Mutations in an antibody Fv modelled against a Pannonibacter DUF465 protein

The surface covered by the antibody spans two helical stretches and the loop between them, on a DUF465 domain-containing protein from Pannonibacter. The structures and binding changes described here are computational predictions, not experimental observations.

Target sequence: MHQKLVALRVRHAILDAKIEREARRPHTDTIRLTALKKLRLRLKEQITQVEREFFRKEPRGNGMVRA

Starting Fv: VH: EVQLQQSGAELVKPGASVKLSCTASGFSVRDNEIHWVKQRPEQGLEWIGRIILLYDDIRYDPKFQGKATITADTSSNSAYLQVSSLTSEDTAVYYCARNDFVTLDFDYWGQGTSVTVSS VL: DIQMTQTTSSLSASLGDRVTISCRASQDIGKALNWYQQKPDGTVKLLIYYASNLHSGVPSRFSGSGSGTDYSLTISNLEQEDVATYFCQQTRRYPLTFGGGTKLEIK

Predicted complex (target, then binder):
């Protein structure tokens, strides 16, 4: 797997955990939670872009890719 | 270069308060999480809480509610920890640490500030 | 609260050895776990983040593994500079919590 893709997926997973941690309390600060979710969306877009580049250069696996 | 520089050692009397500082270089305290951690002698690490100044979002471990107060100041690029009503149990080394907004890990720690509470 | 347990509080080993330090969470933390090195002078550095990812500048003889509730830090080819106390920390839920630490000494 491309090293850049692995690193992006790890960052996405860490951000998922952070979002879940911040959202668990009642009346969570919605401004901060929204900012974290926007960052998560940007990471997903970067992952998608790298997946497209990886497929084009090395048309082998995308078996490590999950939504 | 990212650094967290903490204030010097403190010797304080029981019942008093102490305010510790943590000054950032190479990044803004406004846009990063600054965390505080306590280490008593011969013991492990206890998370006290954290501040994200941009959102005015301060979170504490319930064990430190009312004991610790975390603040920060953009003009000095510093975070602060005030510990009140000091007892011998507050004798510890106090660390500040950054959780980087971009990499999302706890990548830099201050050098620690030793606080000794004695009569 | 999620409790983190390092059952081995101290460990003695020889130069060149391979050592493994264990850390257990009281509930599933989904690999939201960091490892830190605290040198005798008090300096603390991040070694491993998200259970198995090596932080920049950390020697490759350090590695992390685990999932669910059981995690470990492995130091291969032990060197004198590895004399330190090693802490795990969960970052899954507030309050963030640390293991009790494992002090590593060289025989």
């Amino acid at each position: 797997m491309h090293q850049k893709l692995v690193a992006l997926r790890v960052r996405h997973a860490i951000l998922d955990a952070k979002i879940e941690r911040e959202a668990r309390r009642p009346h969570t600060d919605t401004i901060r939670l929204t900012a974290l979710k926007k960052l998560r969306l940007r990471l997903k877009e970067q992952i998608t872009q790298v997946e497209r580049e990886f497929f084009r250069k090395e048309p082998r696996g995308n078996g490590m890719v999950r939504a | 270069e990212v650094q967290l520089q903490q204030s010097g050692a403190e010797l304080v009397k029981p019942g008093a308060s102490v305010k510790l500082s943590c000054t950032a270089s190479g990044f803004s305290v406004r846009d990063n999480e600054i965390h505080w951690v306590k280490q008593r002698p011969e013991q492990g690490l206890e998370w006290i809480g954290r501040i994200i100044l941009l959102y005015d979002d301060i979170r504490y471990d319930p064990k430190f509610q009312g004991k610790a107060t975390i603040t920060a100041d953009t003009s000095s690029n510093s975070a602060y920890l005030q510990v009140s009503s000091l007892t011998s149990e507050d004798t510890a080394v106090y660390y500040c640490a950054r959780n980087d907004f971009v990499t999302l890990d706890f990548d830099y720690w201050g050098q620690g500030t030793s606080v000794t509470v004695s009569s | 609260d999620i409790q983190m347990t390092q059952t081995t509080s101290s460990l003695s080993a020889s130069l060149g050895d391979r050592v493994t330090i264990s850390c257990r969470a009281s509930q599933d933390i989904g690999k939201a776990l960091n490892w830190y090195q605290q040198k005798p002078d008090g300096t603390v550095k991040l070694l491993i983040y998200y259970a198995s990812n090596l932080h920049s500048g950390v020697p490759s003889r350090f590695s992390g593994s685990g999932s669910g509730t059981d995690y470990s830090l492995t130091i291969s080819n032990l060197e004198q500079e590895d004399v330190a106390t090693y802490f795990c920390q969960q970052t899954r839920r507030y309050p963030l919590t640390f293991g009790g630490g494992t002090k590593l000494e060289i025989k």

Residues are numbered sequentially along each chain, with no antibody numbering scheme, and binder positions are labelled heavy or light. Each round mutates the best design so far, called the parent, and is compared with it. The starting Fv has no reliably modelled position on the target.

In the first round, heavy I52D is expected to improve binding greatly. The complex now settles into a defined pose, in which the CDR-H2 aspartate lies against target R32 and forms a salt bridge with it. Isoleucine offers no such charge pairing, so the new bridge probably helps anchor the Fv. The variant becomes the parent.

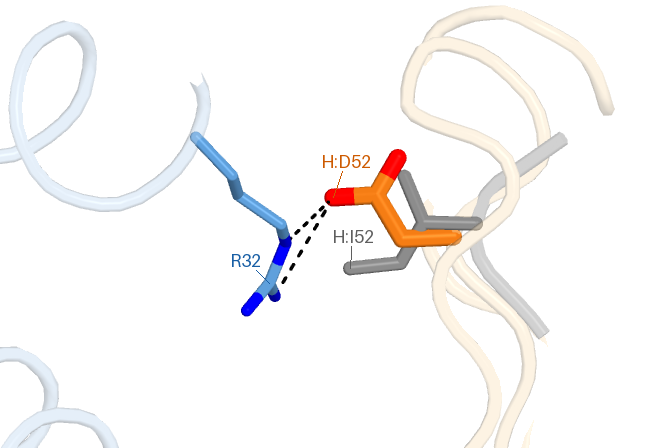
Heavy I52D beside target R32, with the old side chain in gray, the new one in orange and target residues in blue. Dashes in these pictures mark polar contacts in a single prediction; the text counts only contacts that most of the models share.

Where heavy D52R is made, predicted affinity falls steeply. The defined pose disappears. Arginine removes the acidic partner of target R32 and would bring two positive charges together, a likely reason for the loss. The parent keeps its aspartate.

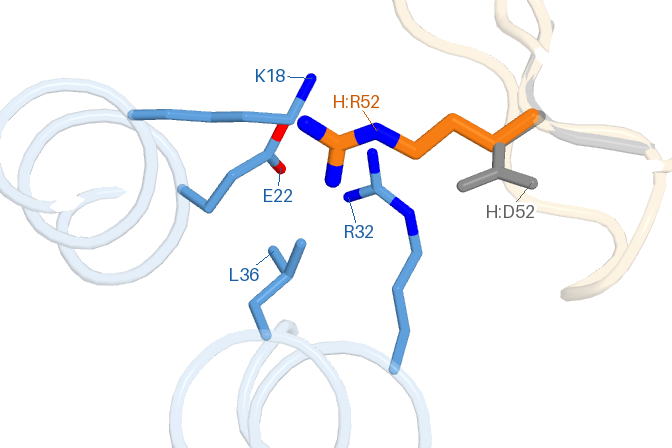
Heavy D52R laid onto the parent's pose, with target K18, E22, R32 and L36.

The light Y94I/L96I variant is predicted to perform worse than the parent. In CDR-L3, light Y94 rests against target R21 and E22 and hydrogen-bonds to E22, whereas isoleucine, lacking a hydroxyl, keeps only the R21 contact. Light L96 also meets target R21, but I96 makes no consistent contact. Either loss could account for the decline, and neither mutation is kept.

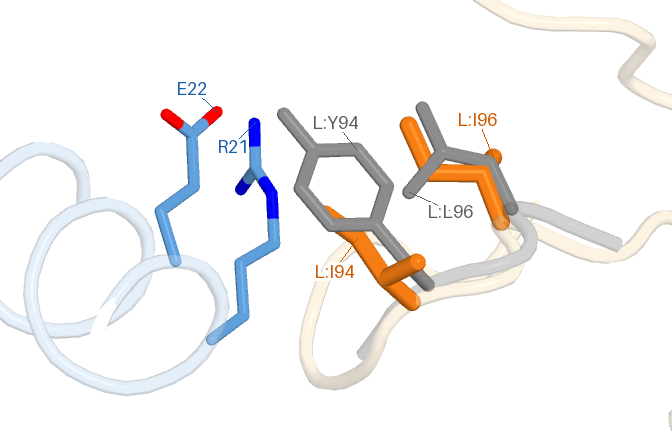
Light Y94I/L96I with target R21 and E22.

As a result of light A32N/R93Y, computed affinity increases. Tyrosine at light 93 in CDR-L3 preserves the packing against target R24 while removing a positive charge from beside it. In CDR-L1, light N32 grazes target I14 and A17, where alanine had no stable contact. Light R92 also gains packing with target E20, although heavy F101 leaves target L39. Relief of repulsion is a plausible explanation, but the two mutations are not tested separately. Both are carried forward.

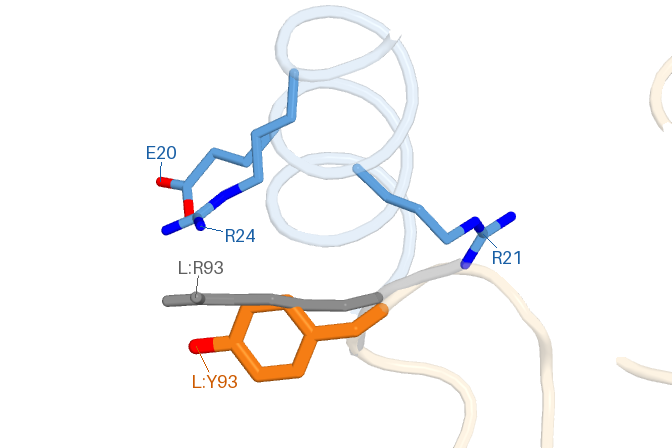
Light R93Y with target E20, R21 and R24.

The predicted consequence of heavy Y55I/light Y50F is much weaker binding. In the parent, heavy Y55 in CDR-H2 covers target I31, R32 and A35, while light Y50 in CDR-L2 covers V10, A13 and I14 on the other helix. The variant has no dependable pose. One site loses an aromatic ring and both lose a hydroxyl, and it is unclear which loss matters. Both tyrosines stay.

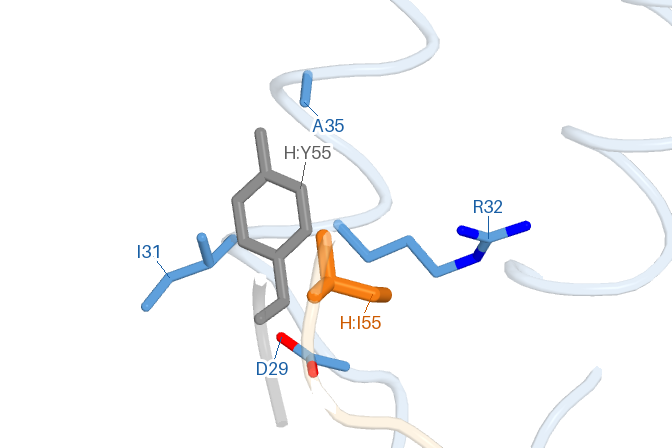
Heavy Y55I with target D29, I31, R32 and A35.

For light N53H, modelled binding is roughly steady. Histidine sits against target V10 as the CDR-L2 asparagine does, and heavy Y55 loses its contact with target A35. The ring appears to add nothing at this end of the site, and the parent is unchanged.

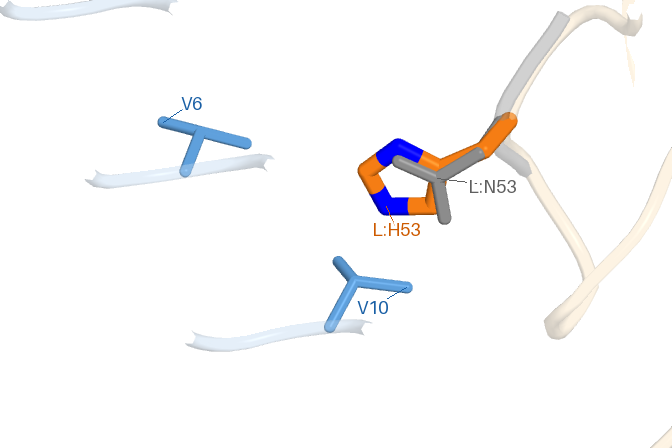
Light N53H with target V6 and V10.

Heavy D57Y/light R92K is expected to weaken binding sharply. Heavy D57 in CDR-H2 forms salt bridges with target R25 and R32, despite lying near the acidic E22 and D29. Tyrosine packs against target D29 and R32 but gives up both bridges. Lysine at light 92 in CDR-L3 retains the salt bridge to target E20, though not the packing. Heavy L104 and light L96 also lose contact with target R11 and R21, respectively. The missing bridges are the likeliest cause, and the pair is discarded.

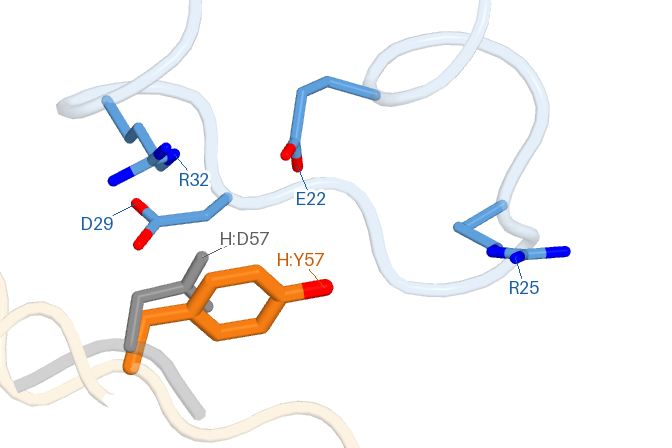
Heavy D57Y with target E22, R25, D29 and R32.

When light R92K is made alone, predicted affinity is preserved. Lysine again pairs with target E20 and, like arginine, lies near the positive R24. The packing against E20 and the contact of heavy L104 with target R11 are lost at little apparent cost. This points to heavy D57Y as the source of the previous round's drop. The parent stands.

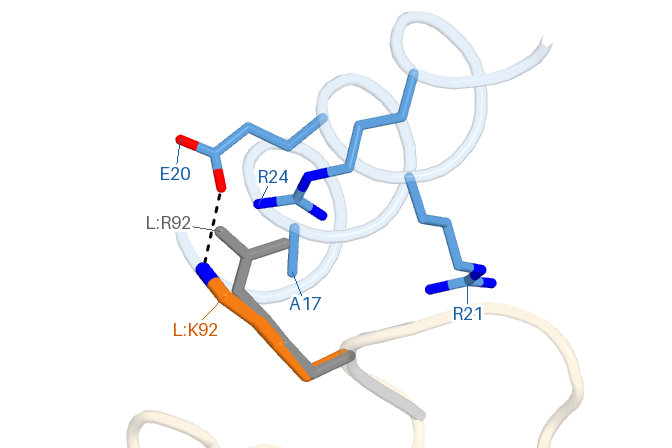
Light R92K with target A17, E20, R21 and R24.

In the model, the heavy D52S/R59K variant performs far worse than the parent. Serine only brushes target R32 and cannot form the salt bridge. Lysine at heavy 59 in CDR-H2 behaves like arginine, packing against target R25 with the same unfavorable pairing of charges. Heavy F101 gains contacts with target K18, R32 and A35, while heavy L104 loses R11 and L15. The missing charge at heavy 52 is the more probable cause, although this round does not isolate it. Neither mutation is retained.

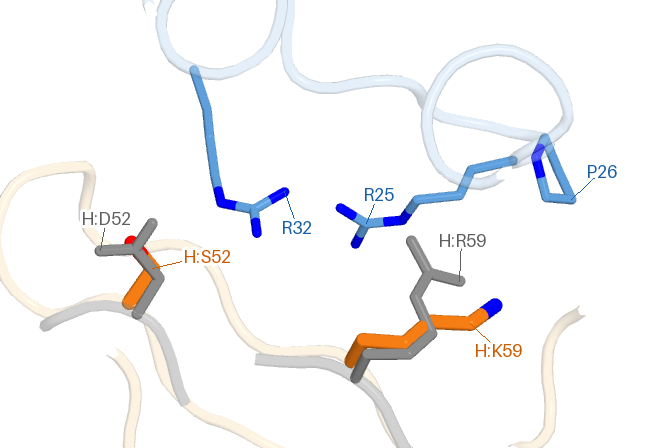
Heavy D52S/R59K with target R25, P26 and R32.

With heavy D52N, computed affinity decreases markedly. No reliable pose remains. Asparagine has nearly the size and shape of aspartate but is neutral, which suggests that target R32 needs a negative charge here. Isoleucine, arginine and serine fit the same interpretation. The aspartate is kept.

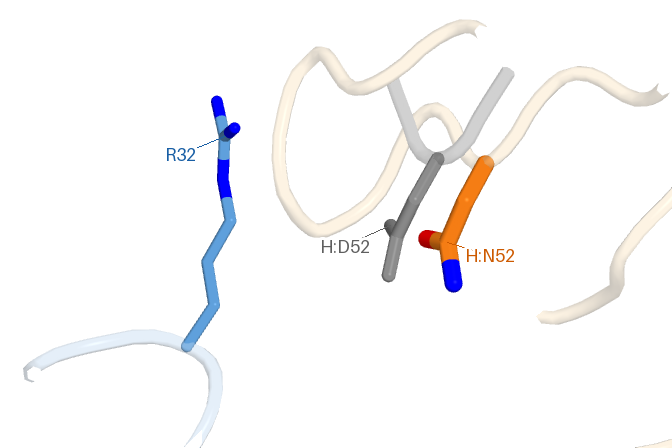
Heavy D52N with target R32.

Heavy R59W has strengthened binding as its predicted consequence. Arginine at this position presses a positive charge against target R25. Tryptophan keeps that packing without the charge and extends it to P26 in the target loop. Light Y94 also gains contact with target R25, while heavy F101 loses L36. A broad, neutral ring probably suits the flat arginine head and the proline ring better than either basic residue tried here. This variant becomes the parent.

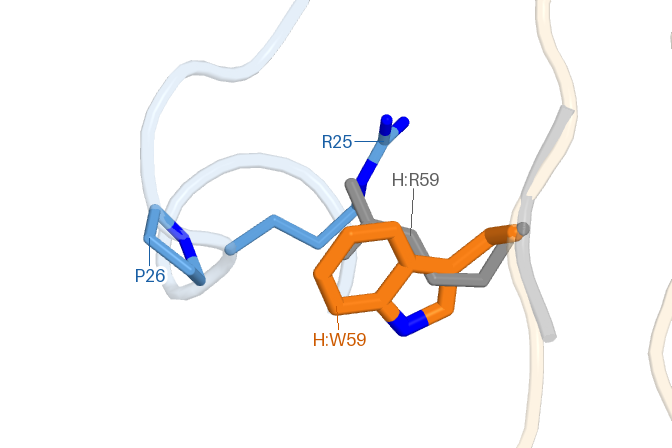
Heavy R59W with target R25 and P26.

For heavy T103N, predicted binding stays about level. Both threonine and asparagine at this CDR-H3 position make only glancing contact with target R11 and I14, so exchanging one small polar side chain for another seems to matter little. The mutation is not adopted.

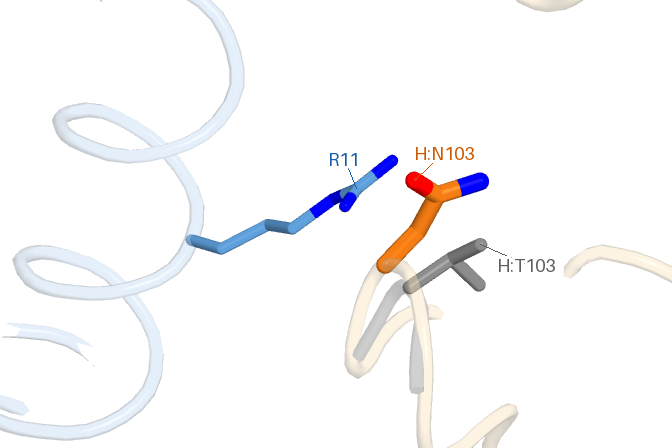
Heavy T103N with target R11.

Heavy N99E/light R92K is expected to leave binding essentially as it is. Glutamate in CDR-H3 turns a marginal contact with target K18 into a salt bridge. Light K92 keeps the bridge to target E20 but lies close to R24. Heavy V102 gains packing with target R11, and light Y49 loses V10. The contacts do not explain why the added bridge brings no clear gain. The parent remains in place.

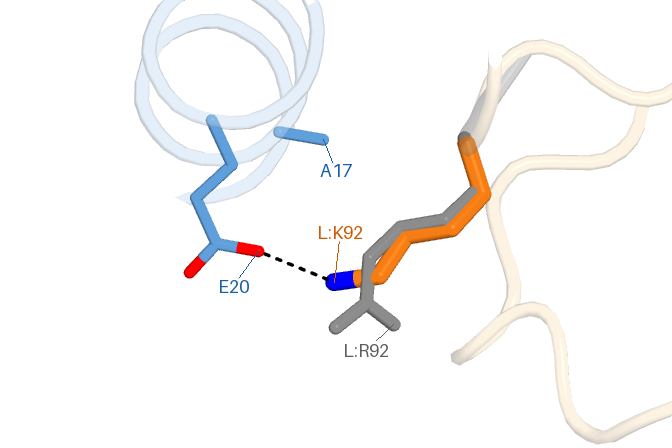
Light R92K with target A17 and E20.

Where heavy D57R is introduced, modelled affinity drops steeply. The Fv no longer adopts a well-defined pose. Arginine cannot replace the salt bridges to target R25 and R32 and would be expected to repel both. Together with the tyrosine variant, this suggests that pairing with these arginines outweighs the proximity of target E22 and D29. Heavy D57 is retained.

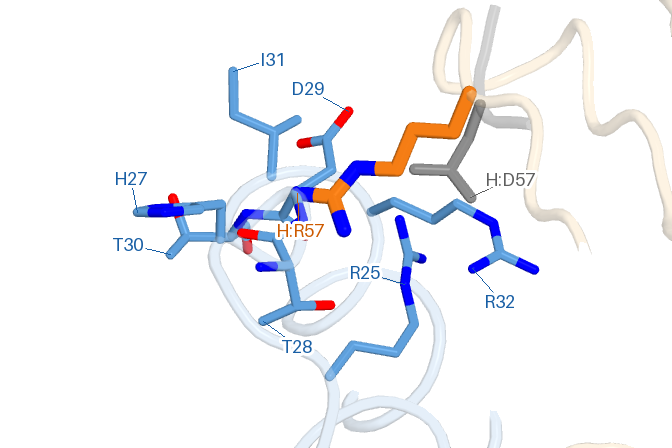
Heavy D57R laid onto the parent's pose, with target R25, D29, I31 and R32 among the residues drawn.

Against the target, the heavy V102G/light Y50R variant is predicted to perform much worse than the parent. It cannot be placed with confidence. Heavy V102 makes only slight contact with target R11, but glycine may loosen CDR-H3. Arginine at light 50 would put a charge on the nonpolar patch of target V10, A13 and I14. Either change could be responsible, and both are dropped.

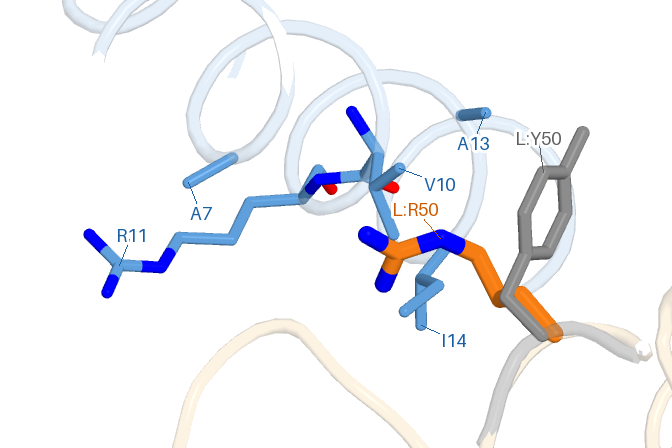
Light Y50R laid onto the parent's pose, with target A7, V10, R11, A13 and I14.

With light R92K alone on the current parent, computed affinity holds. Lysine and arginine each form the salt bridge with target E20, so either positive side chain appears adequate. The parent keeps arginine.

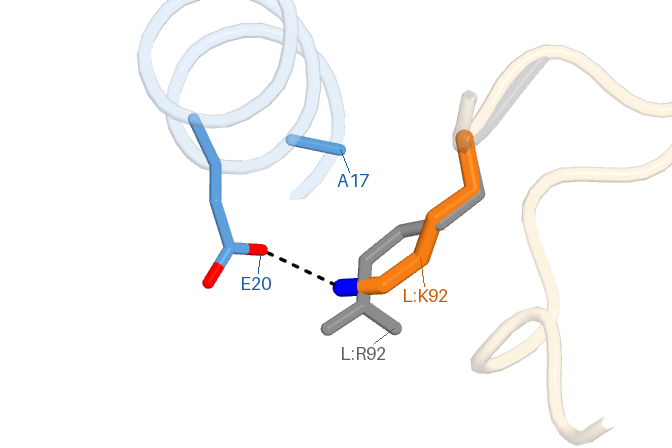
Light R92K with target A17 and E20.

The modelled consequence of heavy T103N/light R92K is preserved binding. Heavy N103 still only skims target R11 and I14, and light K92 pairs with target E20 while sitting near R24. The combination behaves like each mutation alone and is not carried forward.

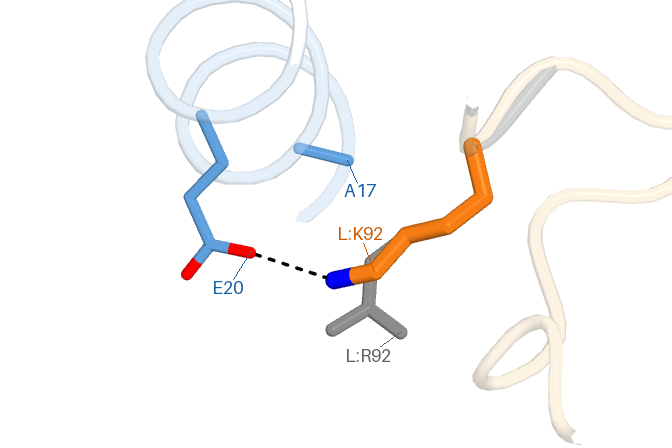
Light R92K with target A17 and E20.

The best design overall carries heavy I52D/R59W and light A32N/R93Y. It has a confidently modelled interface and is predicted to bind far better than the starting Fv.

Final Fv: VH: EVQLQQSGAELVKPGASVKLSCTASGFSVRDNEIHWVKQRPEQGLEWIGRIDLLYDDIWYDPKFQGKATITADTSSNSAYLQVSSLTSEDTAVYYCARNDFVTLDFDYWGQGTSVTVSS VL: DIQMTQTTSSLSASLGDRVTISCRASQDIGKNLNWYQQKPDGTVKLLIYYASNLHSGVPSRFSGSGSGTDYSLTISNLEQEDVATYFCQQTRYYPLTFGGGTKLEIK

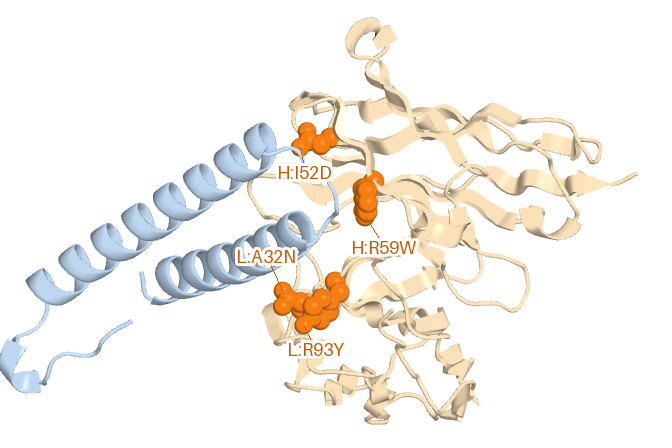
The final complex, with the target in pale blue, the binder in pale orange and side chains that differ from the start as orange spheres.

The predictions favor, above all, a binder that meets this target's arginines with acidic side chains. Aspartate at heavy 52 pairs with target R32, and aspartate at heavy 57 bridges R25 and R32. Heavy E33 adds salt bridges to target K18 and R32, and heavy R50 pairs with E22, although neither position is varied here. Around these charges, the preferred residues are aromatic: tryptophan at heavy 59 on target R25 and P26, tyrosine at light 93 on R24, and tyrosine at light 94 on R21, E22 and R25. The best design also keeps heavy Y55 on target I31 and R32, light Y50 on V10, A13 and I14, and light L96 on R21. The evidence for these three, and for light 93 and 94, comes only from paired mutations.

Light 92 accepts arginine or lysine opposite target E20, while light 53 and heavy 103 tolerate the polar substitutions tried. The predictions argue against neutralizing or reversing the charge at heavy 52 or 57, against basic side chains at heavy 59 or light 93 where they face target arginines, and, less firmly, against replacing the interface tyrosines.